The starting design was a 73-residue minibinder, modelled with two of its helices lying against a NUDIX hydrolase from Cyanobacteriota.

Target sequence: MAKITTLSIPQSAVIPYRIQDGKLEILLITSSGGKRWIIPKGMIEIFMKPHDSAAKEAWEEAGVVGEVSETPIGTYSYKKSGCTFLVEVFALRVDTVFHHWPEAKIRKREWLSYKQAIKRIEESDLKQILLEFPLHIMSV

Starting binder sequence: MSDHVKAIVDRLIAMAAFLIRWAREGLGGSREEIEEDFRALFRKLEKVYDRLKGDPRFRRLYRLIKRIVKRLD

Predicted structure:
């Protein structure tokens, strides 16, 4: 199969990151079921650009805001409940972390070193995007 | 005014509305953490002020959050 079918459900997501003392850190959150570590993601809001929708998810799910890339840095897919989801991924340079956010009671969040974030992610295509992540944020 | 600017302002308003409701309803967290969140929101508004000051909703939001933060001192 060479192409995504019309049954793929589009989503957008961000990799939230910061540079602390010259070291890249990645923020991960738990899935709504609490069983997996993921990046903030959701359905693309109607009449909203994918990167704006992904930044909105970062606030709602992870309590972070910052500067989001205008173009995706990668895509990945996953399956849930018989559906295939196709996720466009953007970079979010976090400049503000809030203590209170809409989904704080149902999601955990954790800042991880780059290496630990790769290790924590179970979805292989997302790991691949994360492996290439430094190249995307080091561009000038 | 572009759709991107409107999306940013909408999100900032939603963030402010959430924090105000949280503080008013006493939904948890320490007073210090709630105050830090309002200061963080205000710093974000200051950072983006020049980009968004043309939007009247943003200017109203900025003035509201500024007054809230000043009362915390």
């Amino acid at each position: 199969m060479a192409k995504i079918t019309t049954l793929s459900i589009p989503q957008s997501a961000v990799i939230p990151y910061r540079i602390q003392d010259g070291k890249l850190e990645i923020l991960l959150i738990t899935s709504s079921g609490g069983k997996r570590w993921i990046i903030p993601k959701g359905m693309i809001e109607i009449f909203m650009k994918p990167h704006d929708s992904a930044a909105k998810e970062a606030w709602e799910e992870a309590g972070v805001v910052g500067e989001v890339s205008e173009t995706p840095i990668g895509t990945y897919s996953y399956k849930k409940s018989g559906c295939t989801f196709l996720v466009e991924v953007f970079a979010l340079r976090v400049d503000t972390v809030f203590h209170h956010w809409p989904e704080a009671k149902i999601r955990k969040r954790e800042w991880l070193s780059y290496k630990q974030a790769i290790k924590r992610i179970e979805e292989s295509d997302l790991k691949q995007i994360l492996l290439e992540f430094p190249l995307h944020i080091m561009s000038v | 005014m572009s759709d991107h600017v409107k999306a940013i302002v909408d999100r900032l308003i939603a963030m402010a509305a959430f924090l105000i409701r949280w503080a008013r309803e006493g939904l948890g967290g320490s007073r210090e953490e709630i105050e830090e969140d309002f200061r963080a929101l205000f710093r974000k508004l200051e950072k983006v002020y020049d980009r968004l000051k043309g939007d009247p909703r943003f200017r109203r939001l900025y003035r509201l959050i500024k007054r809230i933060v000043k009362r915390l001192d």

On the binder's first helix, H4, A7 and R11 rested against a target helix at D52, A55 and K56. Further along, M15, F18, L19 and W22 covered a largely hydrophobic patch formed by the target's W59, V65 and the loop running from F98 to P102. The binder's second helix met the same loop, with D37 hydrogen-bonding to its backbone and L41 lying against F98. Beyond that, the binder's K44, K47 and R51 made salt bridges to an acidic area formed by the target's E67 and D95.

All structures and binding effects described here were computed, and however reasonable they look, none was measured. Each mutant was built on the best design up to that point, the baseline, and compared with it.

## Position 41

L41K was strongly disfavored by the calculation. The leucine, on the second helix, had packed against the target's F98, and with lysine the binder could no longer be placed reliably on the target. There were thus no new contacts to interpret, but burying a charge beside a phenyl ring was probably costly. The starting design remained the baseline.

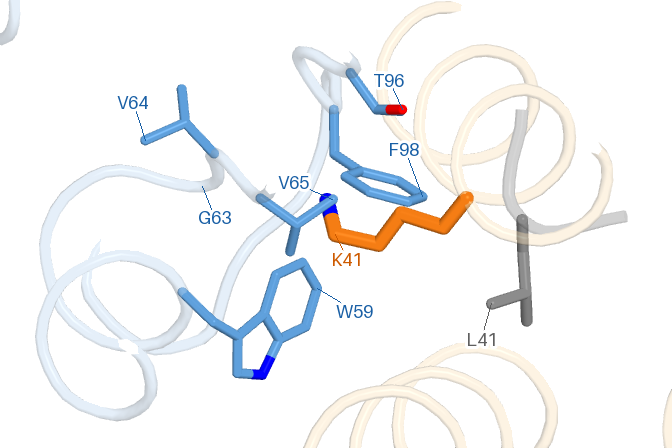
L41K, laid onto the earlier design's pose near the target's V65, T96 and F98, with the old side chain gray, the new one orange and target residues blue. Dashes in these pictures mark polar contacts in a single prediction; the text counts only contacts that most of the models share.

## Position 44

K44Y gave a large predicted gain and became the baseline. The lysine had touched the target's V65 and formed salt bridges with E67 and D95. Tyrosine gave up those bridges, but packed against V65 and D95 and hydrogen-bonded to E67 and the backbone of G66. The binder's K47 also settled against D95 and was no longer close to the target's like-charged R93. A rigid ring with a polar tip seemed to suit these strands better than a flexible charge.

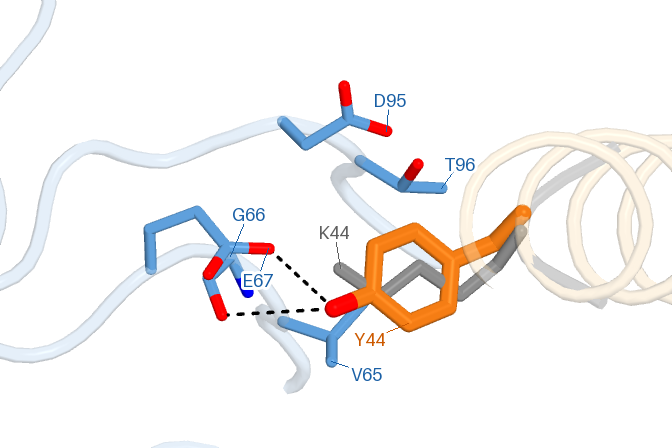
K44Y with the target's V65, G66, E67 and D95.

## Positions 3 and 22

The mutant carrying D3P and W22Y was a better predicted binder, and both mutations were kept. Position 3 only grazed the target's D52, before and after. Tyrosine at 22 still lay against the target's H100, though without the tryptophan's hydrogen bond. The contacts offered no clear explanation. Removing an acid near D52 may have helped, as may a proline at the start of the helix, but the two mutations were not tested apart.

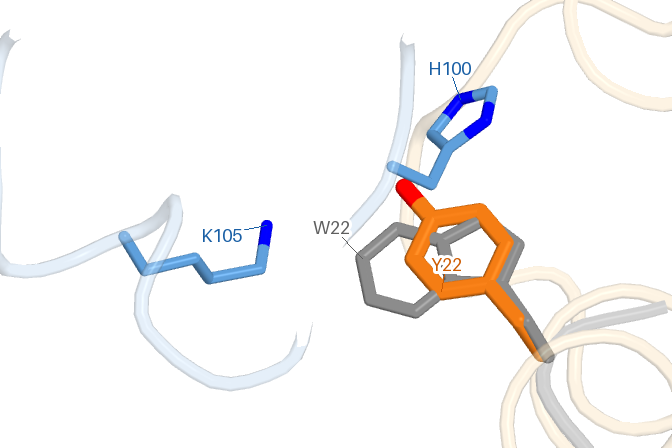
W22Y beside the target's H100 and K105.

## Position 18

With F18E, the design was predicted to bind far more weakly, and the mutation was dropped. The phenylalanine had nestled among the target's W59, H100, W101 and P102, whereas glutamate merely brushed P102. The binder's H4 and A7 also lost their packing on D52, and R11 its packing on A55. A carboxylate was presumably a poor filling for this ring-lined hollow.

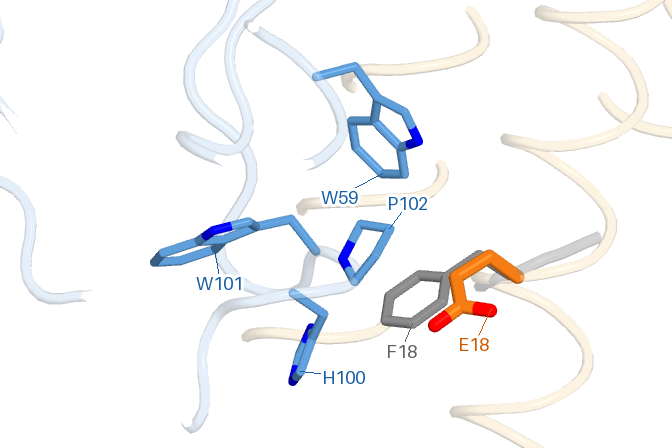
F18E among the target's W59, H100, W101 and P102.

## Positions 18 and 46

F18S together with E46K produced a large predicted loss, leaving the baseline as it was. Serine hardly reached the target's W59 and P102, and new contacts from the binder's Y22 to W101 did not make up the difference. Position 46 had no steady contact with the target in either form. The emptied hollow was the likelier cause, although an effect of E46K could not be excluded.

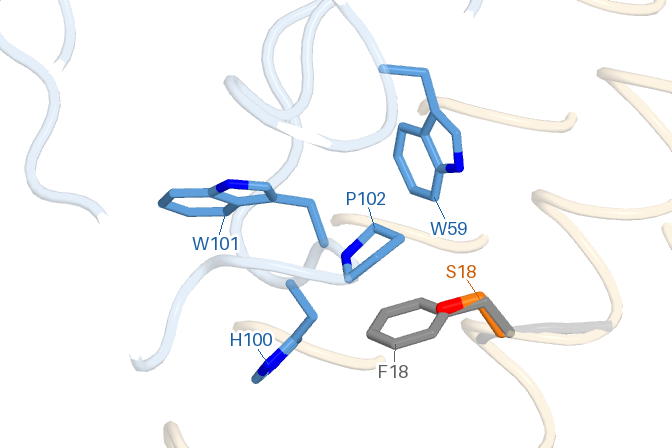
F18S with the target's W59, H100, W101 and P102.

## Position 15

M15I was favored by the calculation and joined the baseline. Isoleucine touched the same target residues as methionine had: W59, V65 and F98. Around it, the binder's R11 shifted from K56 to W59, and Y44 gained packing against G66. The compact, branched side chain may have fitted more snugly, with less flexibility to lose on binding.

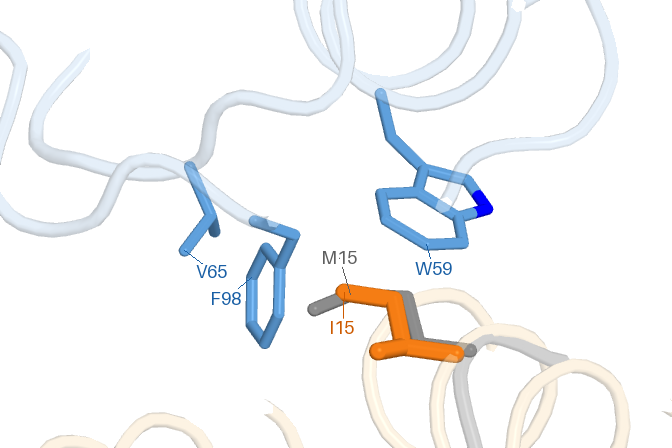
M15I between the target's W59, V65 and F98.

## Position 22

Y22F made no real difference to the prediction, so tyrosine stayed. Either ring rested on the target's H100, suggesting that the hydroxyl contributed little.

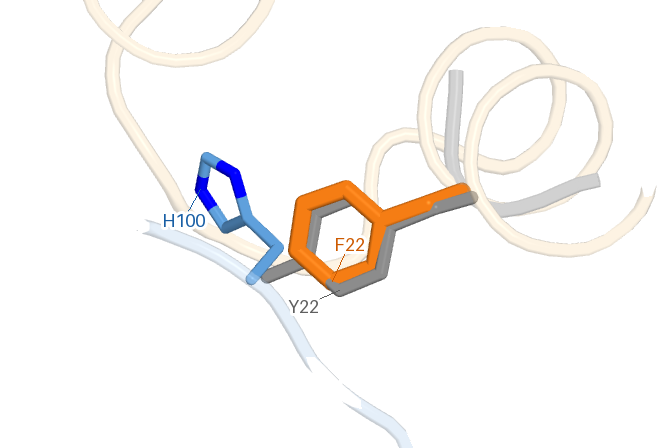
Y22F against the target's H100.

## Position 51

R51M left predicted binding about level and was not adopted. The arginine, on the binder's second helix, had formed a salt bridge with the target's E67, while methionine found no lasting contact. An ion pair at the rim of an interface competes with water, which may be why this one was dispensable.

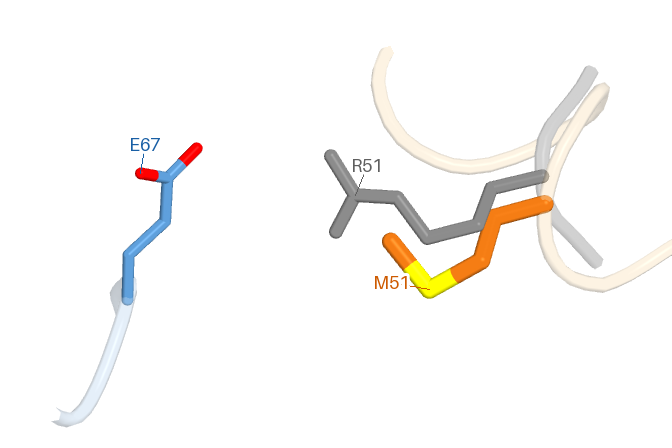
R51M near the target's E67.

## Position 18 again

F18L was neutral in the calculation, and phenylalanine was retained. Leucine kept the packing against the target's H100, W101 and P102 but lost W59, and the binder's L19 came away from F98. Set beside glutamate and serine, this suggested that the hollow needed hydrophobic bulk, though not necessarily an aromatic ring.

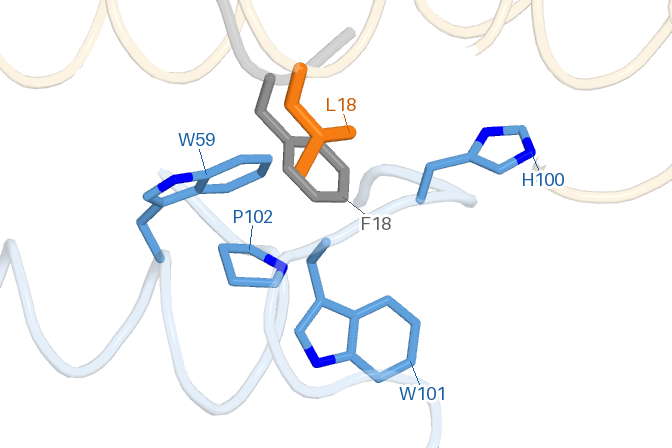
F18L among the target's W59, H100, W101 and P102.

## Positions 15 and 36

Combining I15V with E36D brought neither a predicted gain nor a loss, and the baseline stood. Valine still touched the target's W59 and F98 but fell short of V65. On the second helix, the shorter aspartate gave up the glutamate's hydrogen bond and packing with the target's H99. Both trims appeared tolerable, at least as a pair.

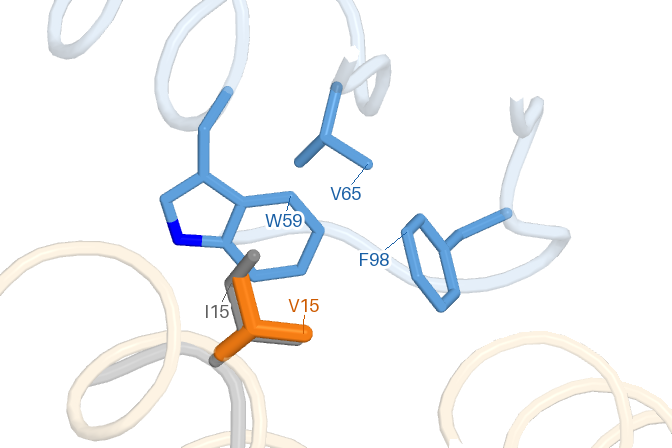
I15V with the target's W59, V65 and F98.

## Position 51 again

The R51Y mutant was predicted to bind about as tightly as the baseline and was set aside. The salt bridge to the target's E67 disappeared, and the binder's Y44 lost its packing on G66. Unlike the tyrosine at 44, this one found no steady partner on the target.

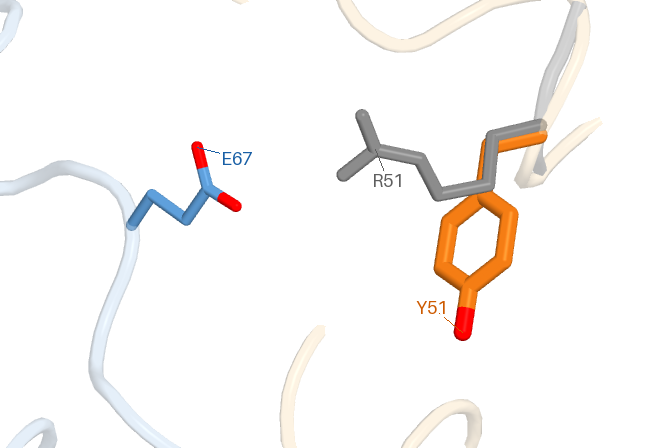
R51Y near the target's E67.

## Positions 34 and 47

I34L with K47R scarcely moved the prediction, and neither was carried forward. Leucine lay against the target's H100 as isoleucine had. Arginine preserved the salt bridge to the target's D95, though not the lysine's packing there. Both swaps conserved the chemistry of their sites.

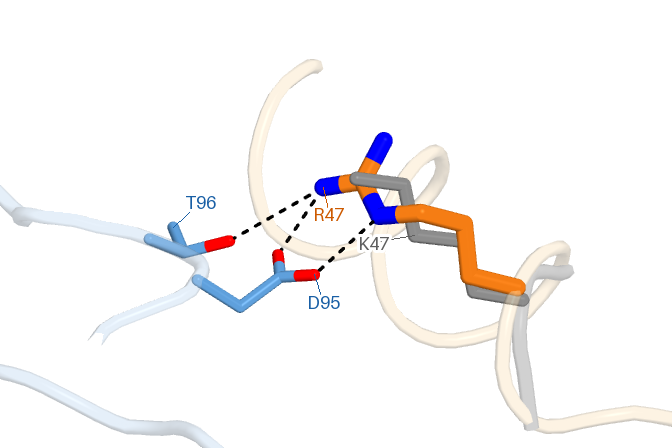
K47R beside the target's D95 and T96.

## Position 29

The calculation was indifferent to G29D, so glycine remained. In the loop between the binder's first two helices, the glycine had only skimmed the target's H100, and aspartate made no persistent contact. The added charge probably stayed in solvent.

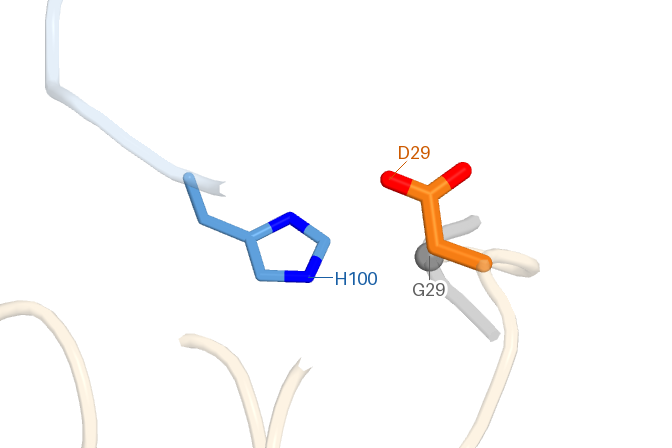
G29D near the target's H100.

## Positions 33 and 40

Predicted binding was essentially unchanged by E33R plus A40G, and the baseline was kept. Arginine leaned on the target's H99 just as glutamate had, suggesting that this contact depended little on charge. Alanine at 40 had been in marginal contact with the target's T96 and F98, and glycine kept only the touch on T96.

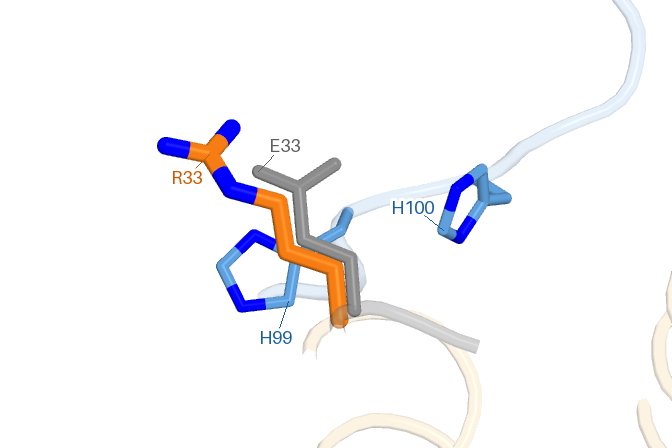
E33R with the target's H99 and H100.

## Position 15 again

I15Y made a much poorer predicted binder and was rejected. Tyrosine kept the target's W59 and F98 and added a hydrogen bond to the backbone of H100, but it lost V65. The binder's F18 came off W59 and L19 off F98, while R11, A14 and A40 picked up contacts. The ring was probably too large for the space, forcing its neighbors to rearrange.

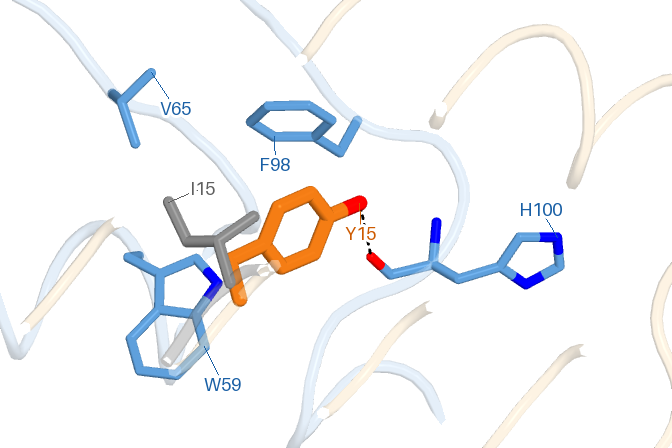
I15Y among the target's W59, V65, F98 and H100.

## Another mutant at position 15

A large predicted loss followed I15F, so isoleucine stayed. Phenylalanine held W59 and F98 on the target but left V65 and reached toward W101 and P102, which were partners of the binder's F18. That residue again lost W59, and Y44 lost its packing on G66. Since both rings fared badly, bulk was a likelier problem than tyrosine's hydroxyl.

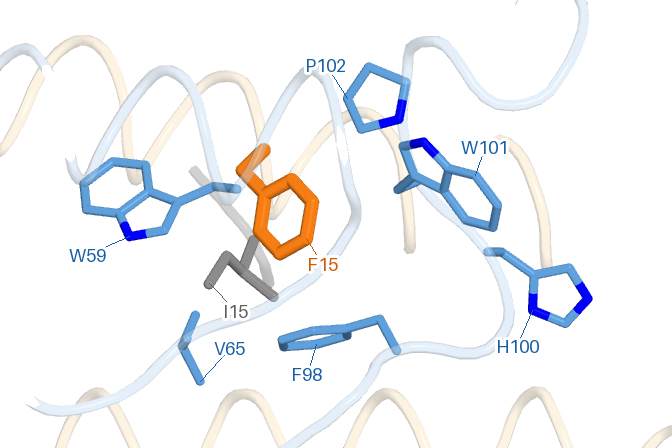
I15F with the target's W59, V65, F98, W101 and P102.

## Back to position 51

R51K was neither favored nor disfavored, and arginine was kept. Lysine maintained the salt bridge with the target's E67. Methionine and tyrosine had done about as well without it, so the bridge seemed to count for little.

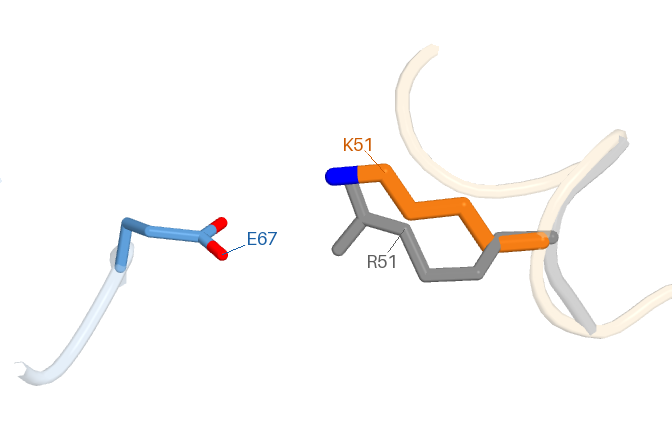
R51K beside the target's E67.

## Position 11

With R11N the prediction held steady, and the baseline did not change. The arginine had packed against the target's A55 and W59, whereas the shorter asparagine only grazed these, along with K56 and V65. Close packing from this part of the first helix was apparently optional.

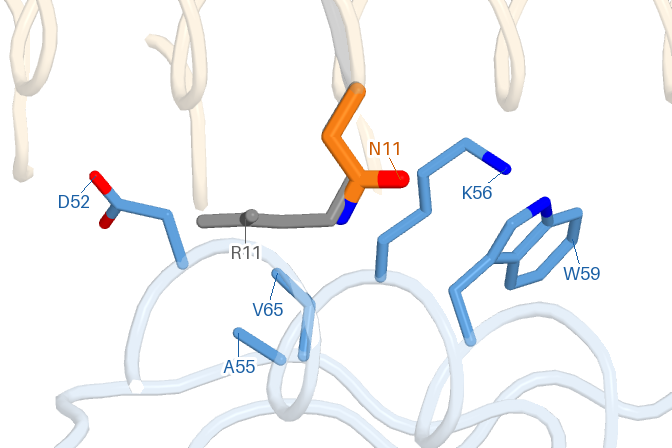
R11N facing the target's D52, A55, K56, W59 and V65.

## The final design and what the target wants

The best design carried D3P, M15I, W22Y and K44Y. It was predicted to bind far more tightly than the starting design, with a confidently modelled interface.

Final binder sequence: MSPHVKAIVDRLIAIAAFLIRYAREGLGGSREEIEEDFRALFRYLEKVYDRLKGDPRFRRLYRLIKRIVKRLD

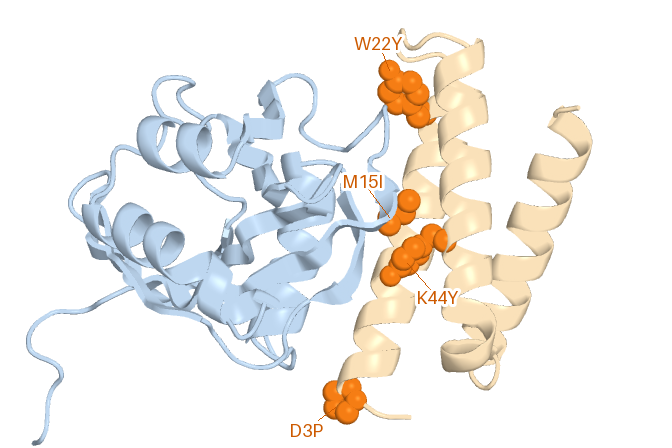
The whole final complex, with the target pale blue, the binder pale orange and the side chains that differ from the start as orange spheres.

The predictions favored an interface carried by binder positions 15, 18, 41 and 44. Position 15, between the target's W59, V65 and F98, did best with a compact, branched aliphatic side chain: isoleucine, or valine in the one pairing tried. Position 18 called for a sizeable hydrophobe, phenylalanine or leucine, against the target's H100, W101 and P102. Leucine at 41 covered the target's F98, and tyrosine at 44 combined packing on V65 and D95 with a hydrogen bond to the G66 backbone.

Around this core, tyrosine or phenylalanine served equally at binder position 22. The binder's D37 held the backbone of the target's H99 and H100 in both the starting and final models, but was never mutated, so its importance went untested. Binder positions 11, 29 and 51 tolerated the changes tried, as did 33, 34, 36, 40 and 47 in double mutants.

What the predictions argued against was a charged or small polar residue at binder position 18, lysine at 41, and an aromatic ring at 15. On this surface they favored well-fitted hydrophobic packing over salt bridges at the rim.